Researcher: The target is a bacterial DUF718 domain-containing protein, and the binder is an 88-residue minibinder.

Target sequence: MKYSNVVKFKIKESDYDSVVEKLSQPMNFDGLLYSFVIKTGKNTCCSVGIWESESHVINARPEMITFLDSIRDGLEVLSEELGVTDPVSGPIFYEYNA

Starting design: MVKLANLKKLGKVLKELKESSAALDSAWLGIAEVDGEPQIALYTKTSGKKPPKAKPISPERFKRIFKRAAEKHHGYARKYDEVISLVN

Predicted complex (target, then binder):
């Protein structure tokens, strides 16, 4: 069953251009089928990944953490309980391709 | 107060969730040693090569945080009943 990981985050105003540049690079994780990042507010973003399976996401997690670490100092702390990211994840139980 | 045997079981489950979950968290729940005693803690990833910071938290706060994680991540949802039972 396909799986998705969706991550909300906020970029520090002083680091906005540099973080966006890093986010705009191709990320070729095994099992990643489609991904994009949306601008939701002034400095807030939402990253979306569509994966072949939950196992593919789990296997890619160390590489995704390495990428996050490369931009972490440019992200704002959202809360003590979240840190710099507000993610959701789960199996895709419905999809439609027009 | 969470019993020591439950803390050991909880620590194994929390480590498994942190290491083999699809969740891409920058903060996570775990067990930290405070003055030689294991305690429930909220970990926060630090910059660079610094170790993560651990803050001891109450069982009540732990349950609220874990419930939110289970509402956000299918992997955590699969473990909800087990984890909550260990903290009660």
């Amino acid at each position: 069953m396909k799986y998705s990981n969706v991550v909300k985050f906020k970029i520090k105003e002083s680091d906005y251009d540099s973080v966006v540049e890093k986010l705009s690079q191709p990320m070729n994780f095994d099992g990643l089928l489609y991904s994009f990042v949306i601008k939701t507010g002034k400095n807030t973003c939402c990253s979306v990944g569509i994966w072949e399976s939950e196992s593919h996401v789990i296997n890619a997690r160390p590489e995704m953490i390495t990428f996050l670490d490369s931009i972490r100092d440019g992200l704002e702390v959202l809360s003590e309980e979240l840190g710099v990211t507000d993610p959701v994840s789960g199996p895709i139980f419905y999809e439609y391709n027009a | 107060m969470v019993k020591l045997a439950n803390l050991k079981k909880l620590g194994k489950v929390l480590k498994e969730l942190k290491e083999s979950s699809a969740a891409l968290d920058s903060a996570w729940l775990g067990i930290a040693e405070v003055d030689g005693e294991p305690q429930i803690a909220l970990y926060t990833k630090t910059s660079g090569k610094k170790p993560p910071k651990a803050k001891p938290i109450s069982p009540e706060r732990f349950k609220r945080i874990f419930k939110r994680a289970a509402e956000k991540h299918h992997g955590y949802a699969r473990k909800y009943d087990e984890v909550i039972s260990l903290v009660n």

How does the binder sit?

Modeller: Every structure and outcome here is computed rather than measured. The binder's loop from Ala22 to Ser26 lays Leu24 against the target's Met64 and Ile65, while Ser26 hydrogen bonds to the target loop around Thr85. The binder's Lys55, Arg61 and Arg68 form salt bridges with an acidic patch, the target's Glu80 and Glu81. Binder residues Lys72 to His74 run along a target strand, bonding backbone to backbone with its Ser89.

Researcher: Is Glu19→Arg with Ala23→Glu an upgrade over the starting design?

Modeller: No, it's predicted to be a large downgrade. Position 19, in the binder's first helix, only grazes the target either way. In the following loop, Ala23 has a backbone hydrogen bond to the target's Arg61, whereas Glu23 rests against the target's Pro87. The binder's Ser26 also loses bonds to the target's Leu82 and Thr85, gaining one to Arg72. The loop seems to shift, though either mutation could be responsible.

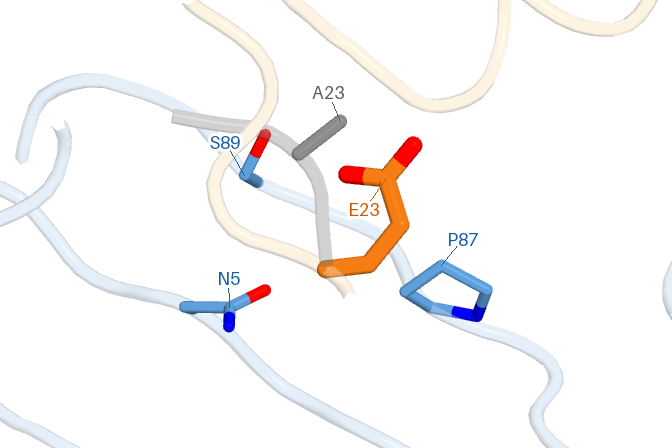
Ala23→Glu, with the old side chain gray, the new one orange, and the target's Asn5, Pro87 and Ser89 blue. These views use one predicted model apiece and draw its polar contacts as dashes; only those that persist from model to model count as bonds in the text.

Researcher: Can I order Arg68→Glu without worrying about losing binding?

Modeller: No, predicted binding drops sharply. Arg68, in the binder's second helix, forms a salt bridge with the target's Glu81. The variant can't be placed reliably, but an acid facing that acidic patch would plausibly be repelled.

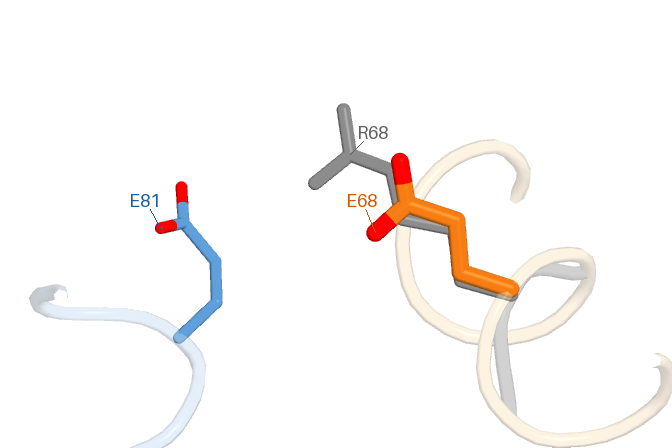
Arg68→Glu, shown with the target's Glu81.

Researcher: After His74→Gly, how well does this binder bind?

Modeller: It's expected to bind far less well. This position in the binder's third helix keeps its backbone bond to the target's Ser89, but glycine has no side chain to cover the target's Pro91. Lost packing and a looser helix may both contribute.

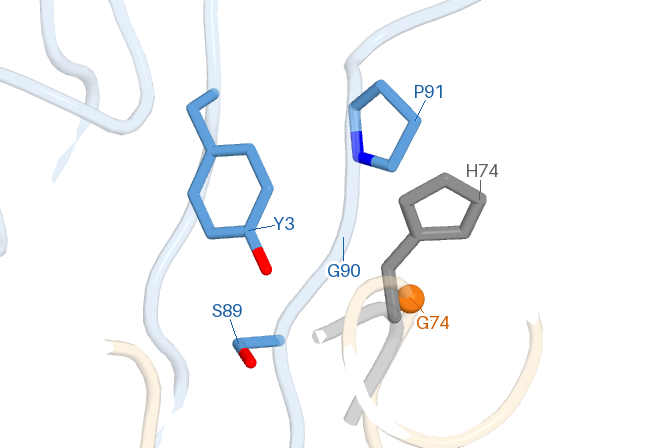
His74→Gly, shown with the target's Tyr3, Ser89, Gly90 and Pro91.

Researcher: Where does Ala27→Lys with Ile65→Thr land relative to the best design so far?

Modeller: Below it in predicted binding. Ala27, in the binder's first strand, touches the target's Leu82, while lysine lies against Glu80 and Glu81 instead. In the binder's second helix, Thr65 gives up isoleucine's contact with that same Glu81. The binder's Ser26 loses hydrogen bonds too, so bringing a positive charge to the acids apparently doesn't offset the losses.

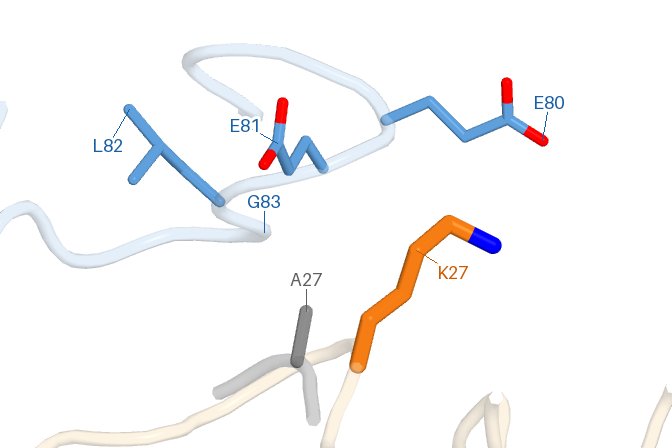
Ala27→Lys, shown with the target's Glu80, Glu81, Leu82 and Gly83.

Researcher: Is Ser47→Asn with Lys72→Leu an upgrade?

Modeller: No, the prediction is a steep downgrade. The binder's loop residue Ser47 hydrogen bonds to the target's Asp73, which asparagine only brushes. In the binder's second helix, Leu72 keeps lysine's contacts with the target's Val88 and Ser89 but can't form its salt bridge to Asp86. Either polar loss could matter.

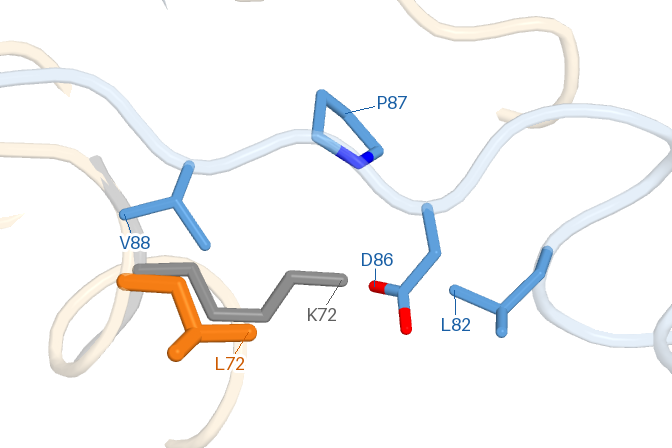
Lys72→Leu, shown with the target's Leu82, Asp86, Pro87 and Val88.

Researcher: Can I order Ser20→Leu with Arg78→Val and expect to keep binding?

Modeller: No, binding is predicted to fall a long way. The binder's loop residue Ser20 skims the target's Ile58, and Arg78, in the binder's third helix, pairs with the target's Glu54. The variant has no dependable modelled position, so its contacts can't explain the drop.

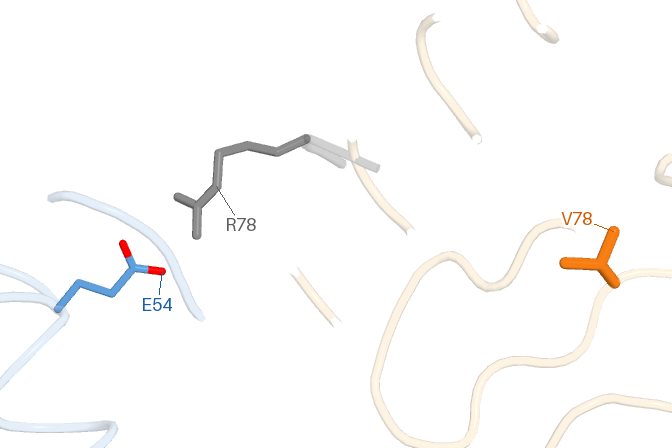
Arg78→Val, overlaid on the earlier design's pose, with the target's Glu54.

Researcher: How well does it bind after Ala27→Gln with Lys72→Leu?

Modeller: Less well than before, by prediction. The binder's Leu72 again lacks the salt bridge to the target's Asp86. Gln27 contacts the target's Glu81 in place of Leu82, and its neighbour Ser26 loses its bonds to the target's backbone. A long side chain at 27 may displace the loop, but this trial doesn't separate the mutations.

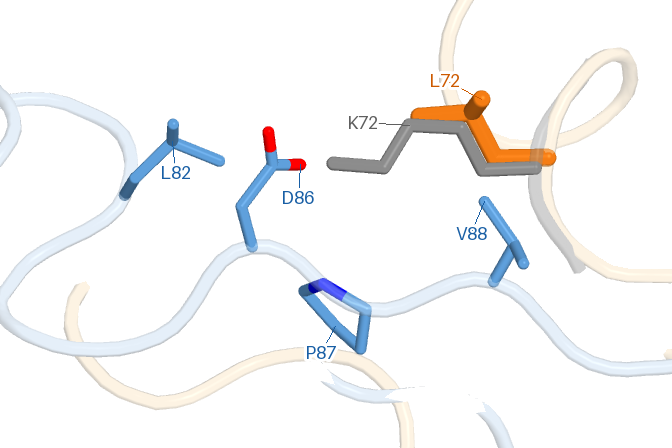
Lys72→Leu, with the target's Leu82, Asp86, Pro87 and Val88 drawn.

Researcher: Where does Leu24→Ile with His73→Asn land?

Modeller: Far below the best design so far, as computed. Both sit in binder loops. Leu24 nestles against the target's Met64 and Ile65, while His73 contacts the target's Pro87, Val88 and Ser89. Isoleucine branches nearer the backbone and asparagine has less reach, so either might fit poorly, but there is no trustworthy pose to check.

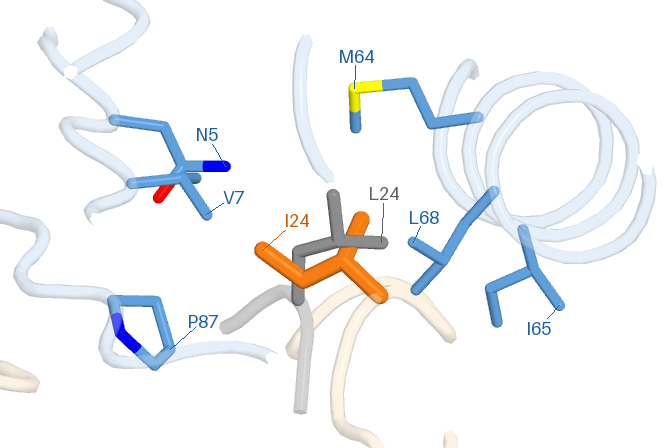
Leu24→Ile, overlaid on the earlier design's pose, with the target's Asn5, Val7, Met64, Ile65, Leu68 and Pro87.

Researcher: Is Ser20→Asn with Arg78→Asn an upgrade?

Modeller: Yes, it's a predicted upgrade, and both mutations carry forward. Asn20 still only skims the target's Ile58, and Asn78 loses the salt bridge to the target's Glu54 without finding another partner. The gains are elsewhere: the backbone of the binder's Ser21 bonds to the target's Arg61, and the binder's Thr46 settles against the target's Val77 and Val84. The benefit looks indirect and can't be assigned to either mutation alone.

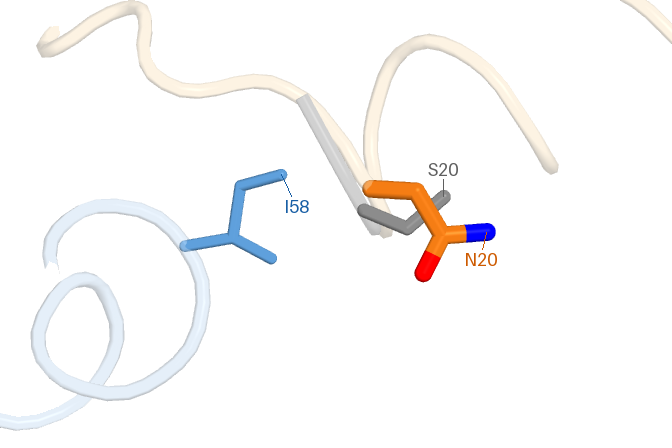
Ser20→Asn, shown with the target's Ile58.

Researcher: Can I add Thr46→Val to that design without losing binding?

Modeller: Yes, predicted binding holds about steady, though the mutation isn't kept. In this binder loop, threonine touches the target's Val77 and Val84, and valine only Val77. The side chains are similar in shape, and the hydroxyl appears dispensable.

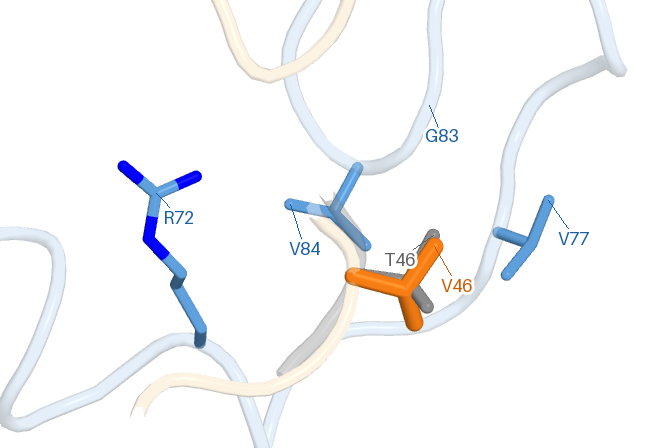
Thr46→Val, shown with the target's Arg72, Val77, Gly83 and Val84.

Researcher: After Thr44→Tyr with Gly48→Trp, how well does it bind?

Modeller: Much less well, according to the prediction. Thr44, in the binder's second strand, grazes the target's Glu80, and tyrosine finds no lasting contact. The binder's loop residue Gly48 has a backbone bond to the target's Asp73, which tryptophan trades for packing against Asp69. The binder's Thr46 also loses its packing, suggesting that the added bulk unseats this loop.

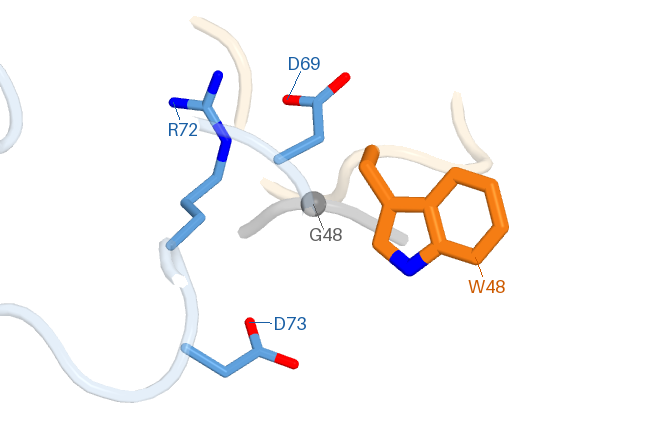
Gly48→Trp, shown with the target's Asp69, Arg72 and Asp73.

Researcher: Where does Lys18→Leu land against the best design so far?

Modeller: On par in predicted binding, so Lys18 stays. Either residue, in the binder's first helix, bonds to the target's Arg61 through its backbone. Leucine removes a positive charge near that arginine, but the binder's Ser21 loses its bond to it, and the effects may cancel.

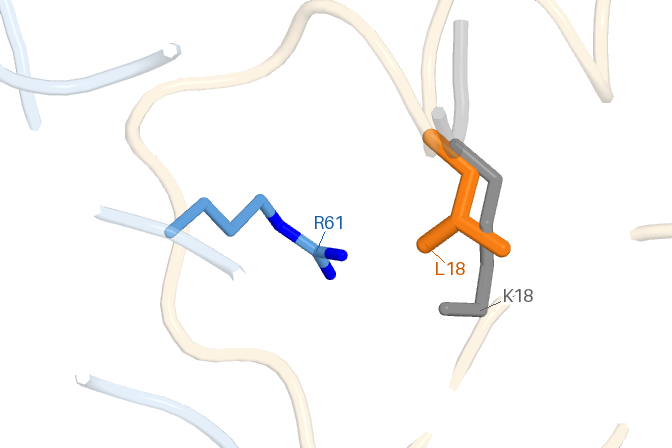
Lys18→Leu, shown with the target's Arg61.

Researcher: Is Ser26→Tyr an upgrade?

Modeller: No, it's modelled as a major downgrade. In the best design so far, this loop serine hydrogen bonds to the target's Arg72 and Thr85 and fits against Gly83 and Val84. Tyrosine keeps only the Gly83 contact, and losses nearby include the salt bridge from the binder's Asp25 to the target's Arg61. The ring is probably too large for this niche.

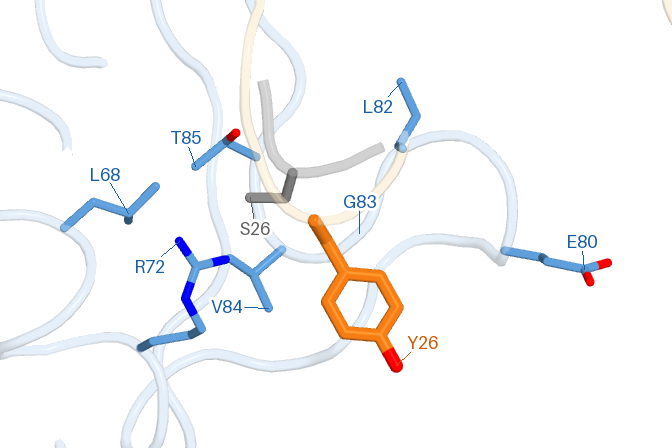
Ser26→Tyr, shown with the target's Leu68, Arg72, Glu80 and Leu82 through Thr85.

Researcher: Can I order His74→Ile without worrying about binding?

Modeller: No, binding is expected to drop heavily. Both side chains lie against the target's Pro91, so the local contacts don't explain it. Farther off, the binder's Ser21, Lys45 and Thr46 lose contacts with the target's Arg61, Arg72 and Val77, respectively. Isoleucine's branched shape may alter how the binder sits.

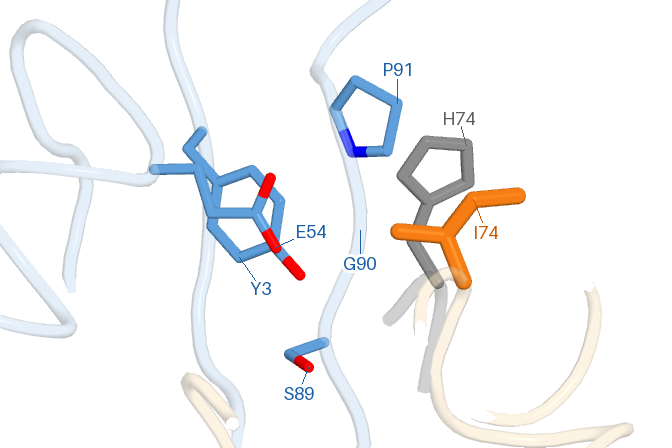
His74→Ile, shown with the target's Tyr3, Glu54, Ser89, Gly90 and Pro91.

Researcher: After His73→Gln, how well does it bind?

Modeller: Better than before, by prediction, and the mutation carries forward. Histidine in this loop touches the target's Pro87 and Val88 and hydrogen bonds to Pro87 and Ser89. Glutamine keeps only the packing against Pro87, and the binder's Ser21 loses its bond to the target's Arg61. The contacts don't account for the gain.

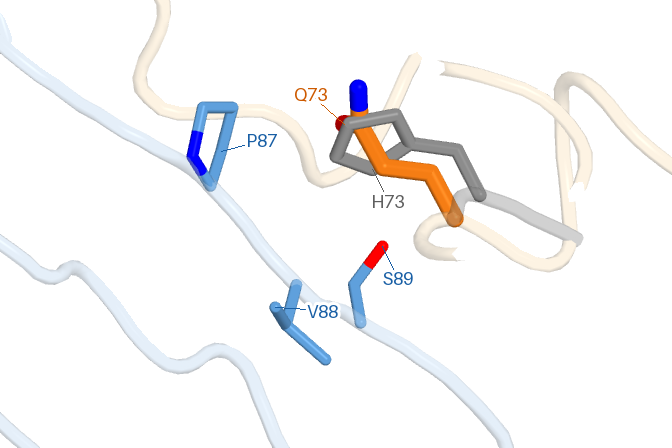
His73→Gln, shown with the target's Pro87, Val88 and Ser89.

Researcher: Where does Ala27→Val land relative to that design?

Modeller: It's predicted to land below it, so alanine stays. Valine keeps the contact with the target's Leu82 and adds Glu81. However, the binder's Ser26 loses hydrogen bonds to the target's Thr85, and the binder's Ala22 leaves the target's Tyr3. Even modest bulk on this strand seems to disturb the preceding loop.

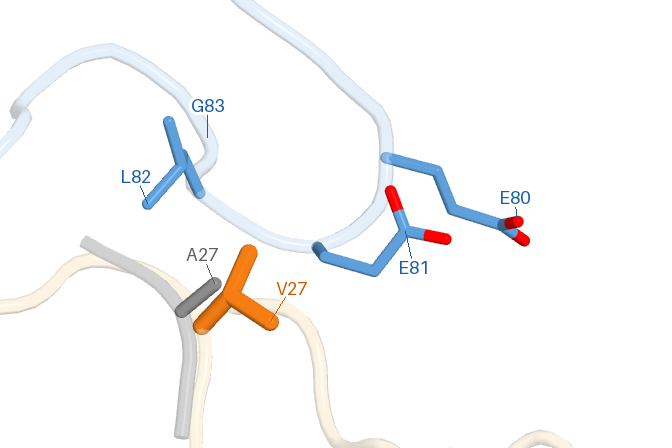
Ala27→Val, shown with the target's Glu80, Glu81, Leu82 and Gly83.

Researcher: Which design is best overall?

Modeller: The one carrying Ser20→Asn, His73→Gln and Arg78→Asn. Its predicted binding is far better than the starting design's, and its interface is modelled with confidence.

Final design: MVKLANLKKLGKVLKELKENSAALDSAWLGIAEVDGEPQIALYTKTSGKKPPKAKPISPERFKRIFKRAAEKQHGYANKYDEVISLVN

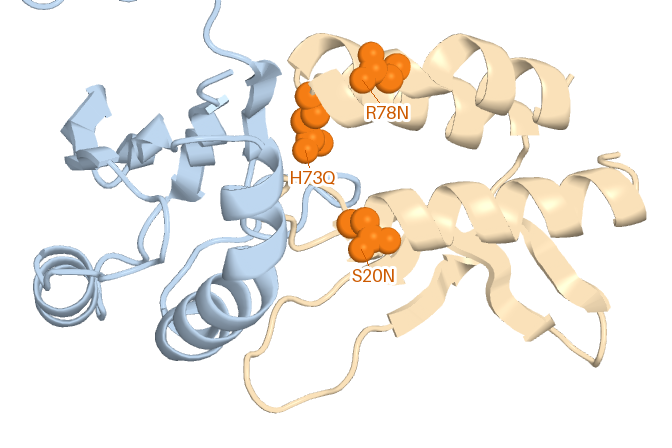
The whole final complex, with the target pale blue, the binder pale orange, and side chains that differ from the start as orange spheres.

Researcher: What does this target want from a binder?

Modeller: The predictions favor a closely fitted binder loop: hydrophobic Leu24 against the target's Val7, Met64, Ile65 and Leu68, small polar Ser26 bonded to the target's Thr85, and compact Ala27 on the target's Leu82. They also favor positive side chains facing the target's acids, with binder Lys55 and Arg61 at the Glu80 and Glu81 patch, Lys45 at Asp69, and Lys72 at Asp86. Along the target's strand, they prefer glutamine at binder position 73 and histidine at 74. Binder positions 18 and 46 tolerate leucine and valine, respectively, and asparagines at 20 and 78 are favored as a pair.

On the binder, the predictions argue against bulk at 26 or 27, an acid at 68, and glycine or isoleucine at 74. Replacing Ala23, Leu24, Ser47, Gly48 or Lys72 also looks risky, though that evidence comes only from paired mutations.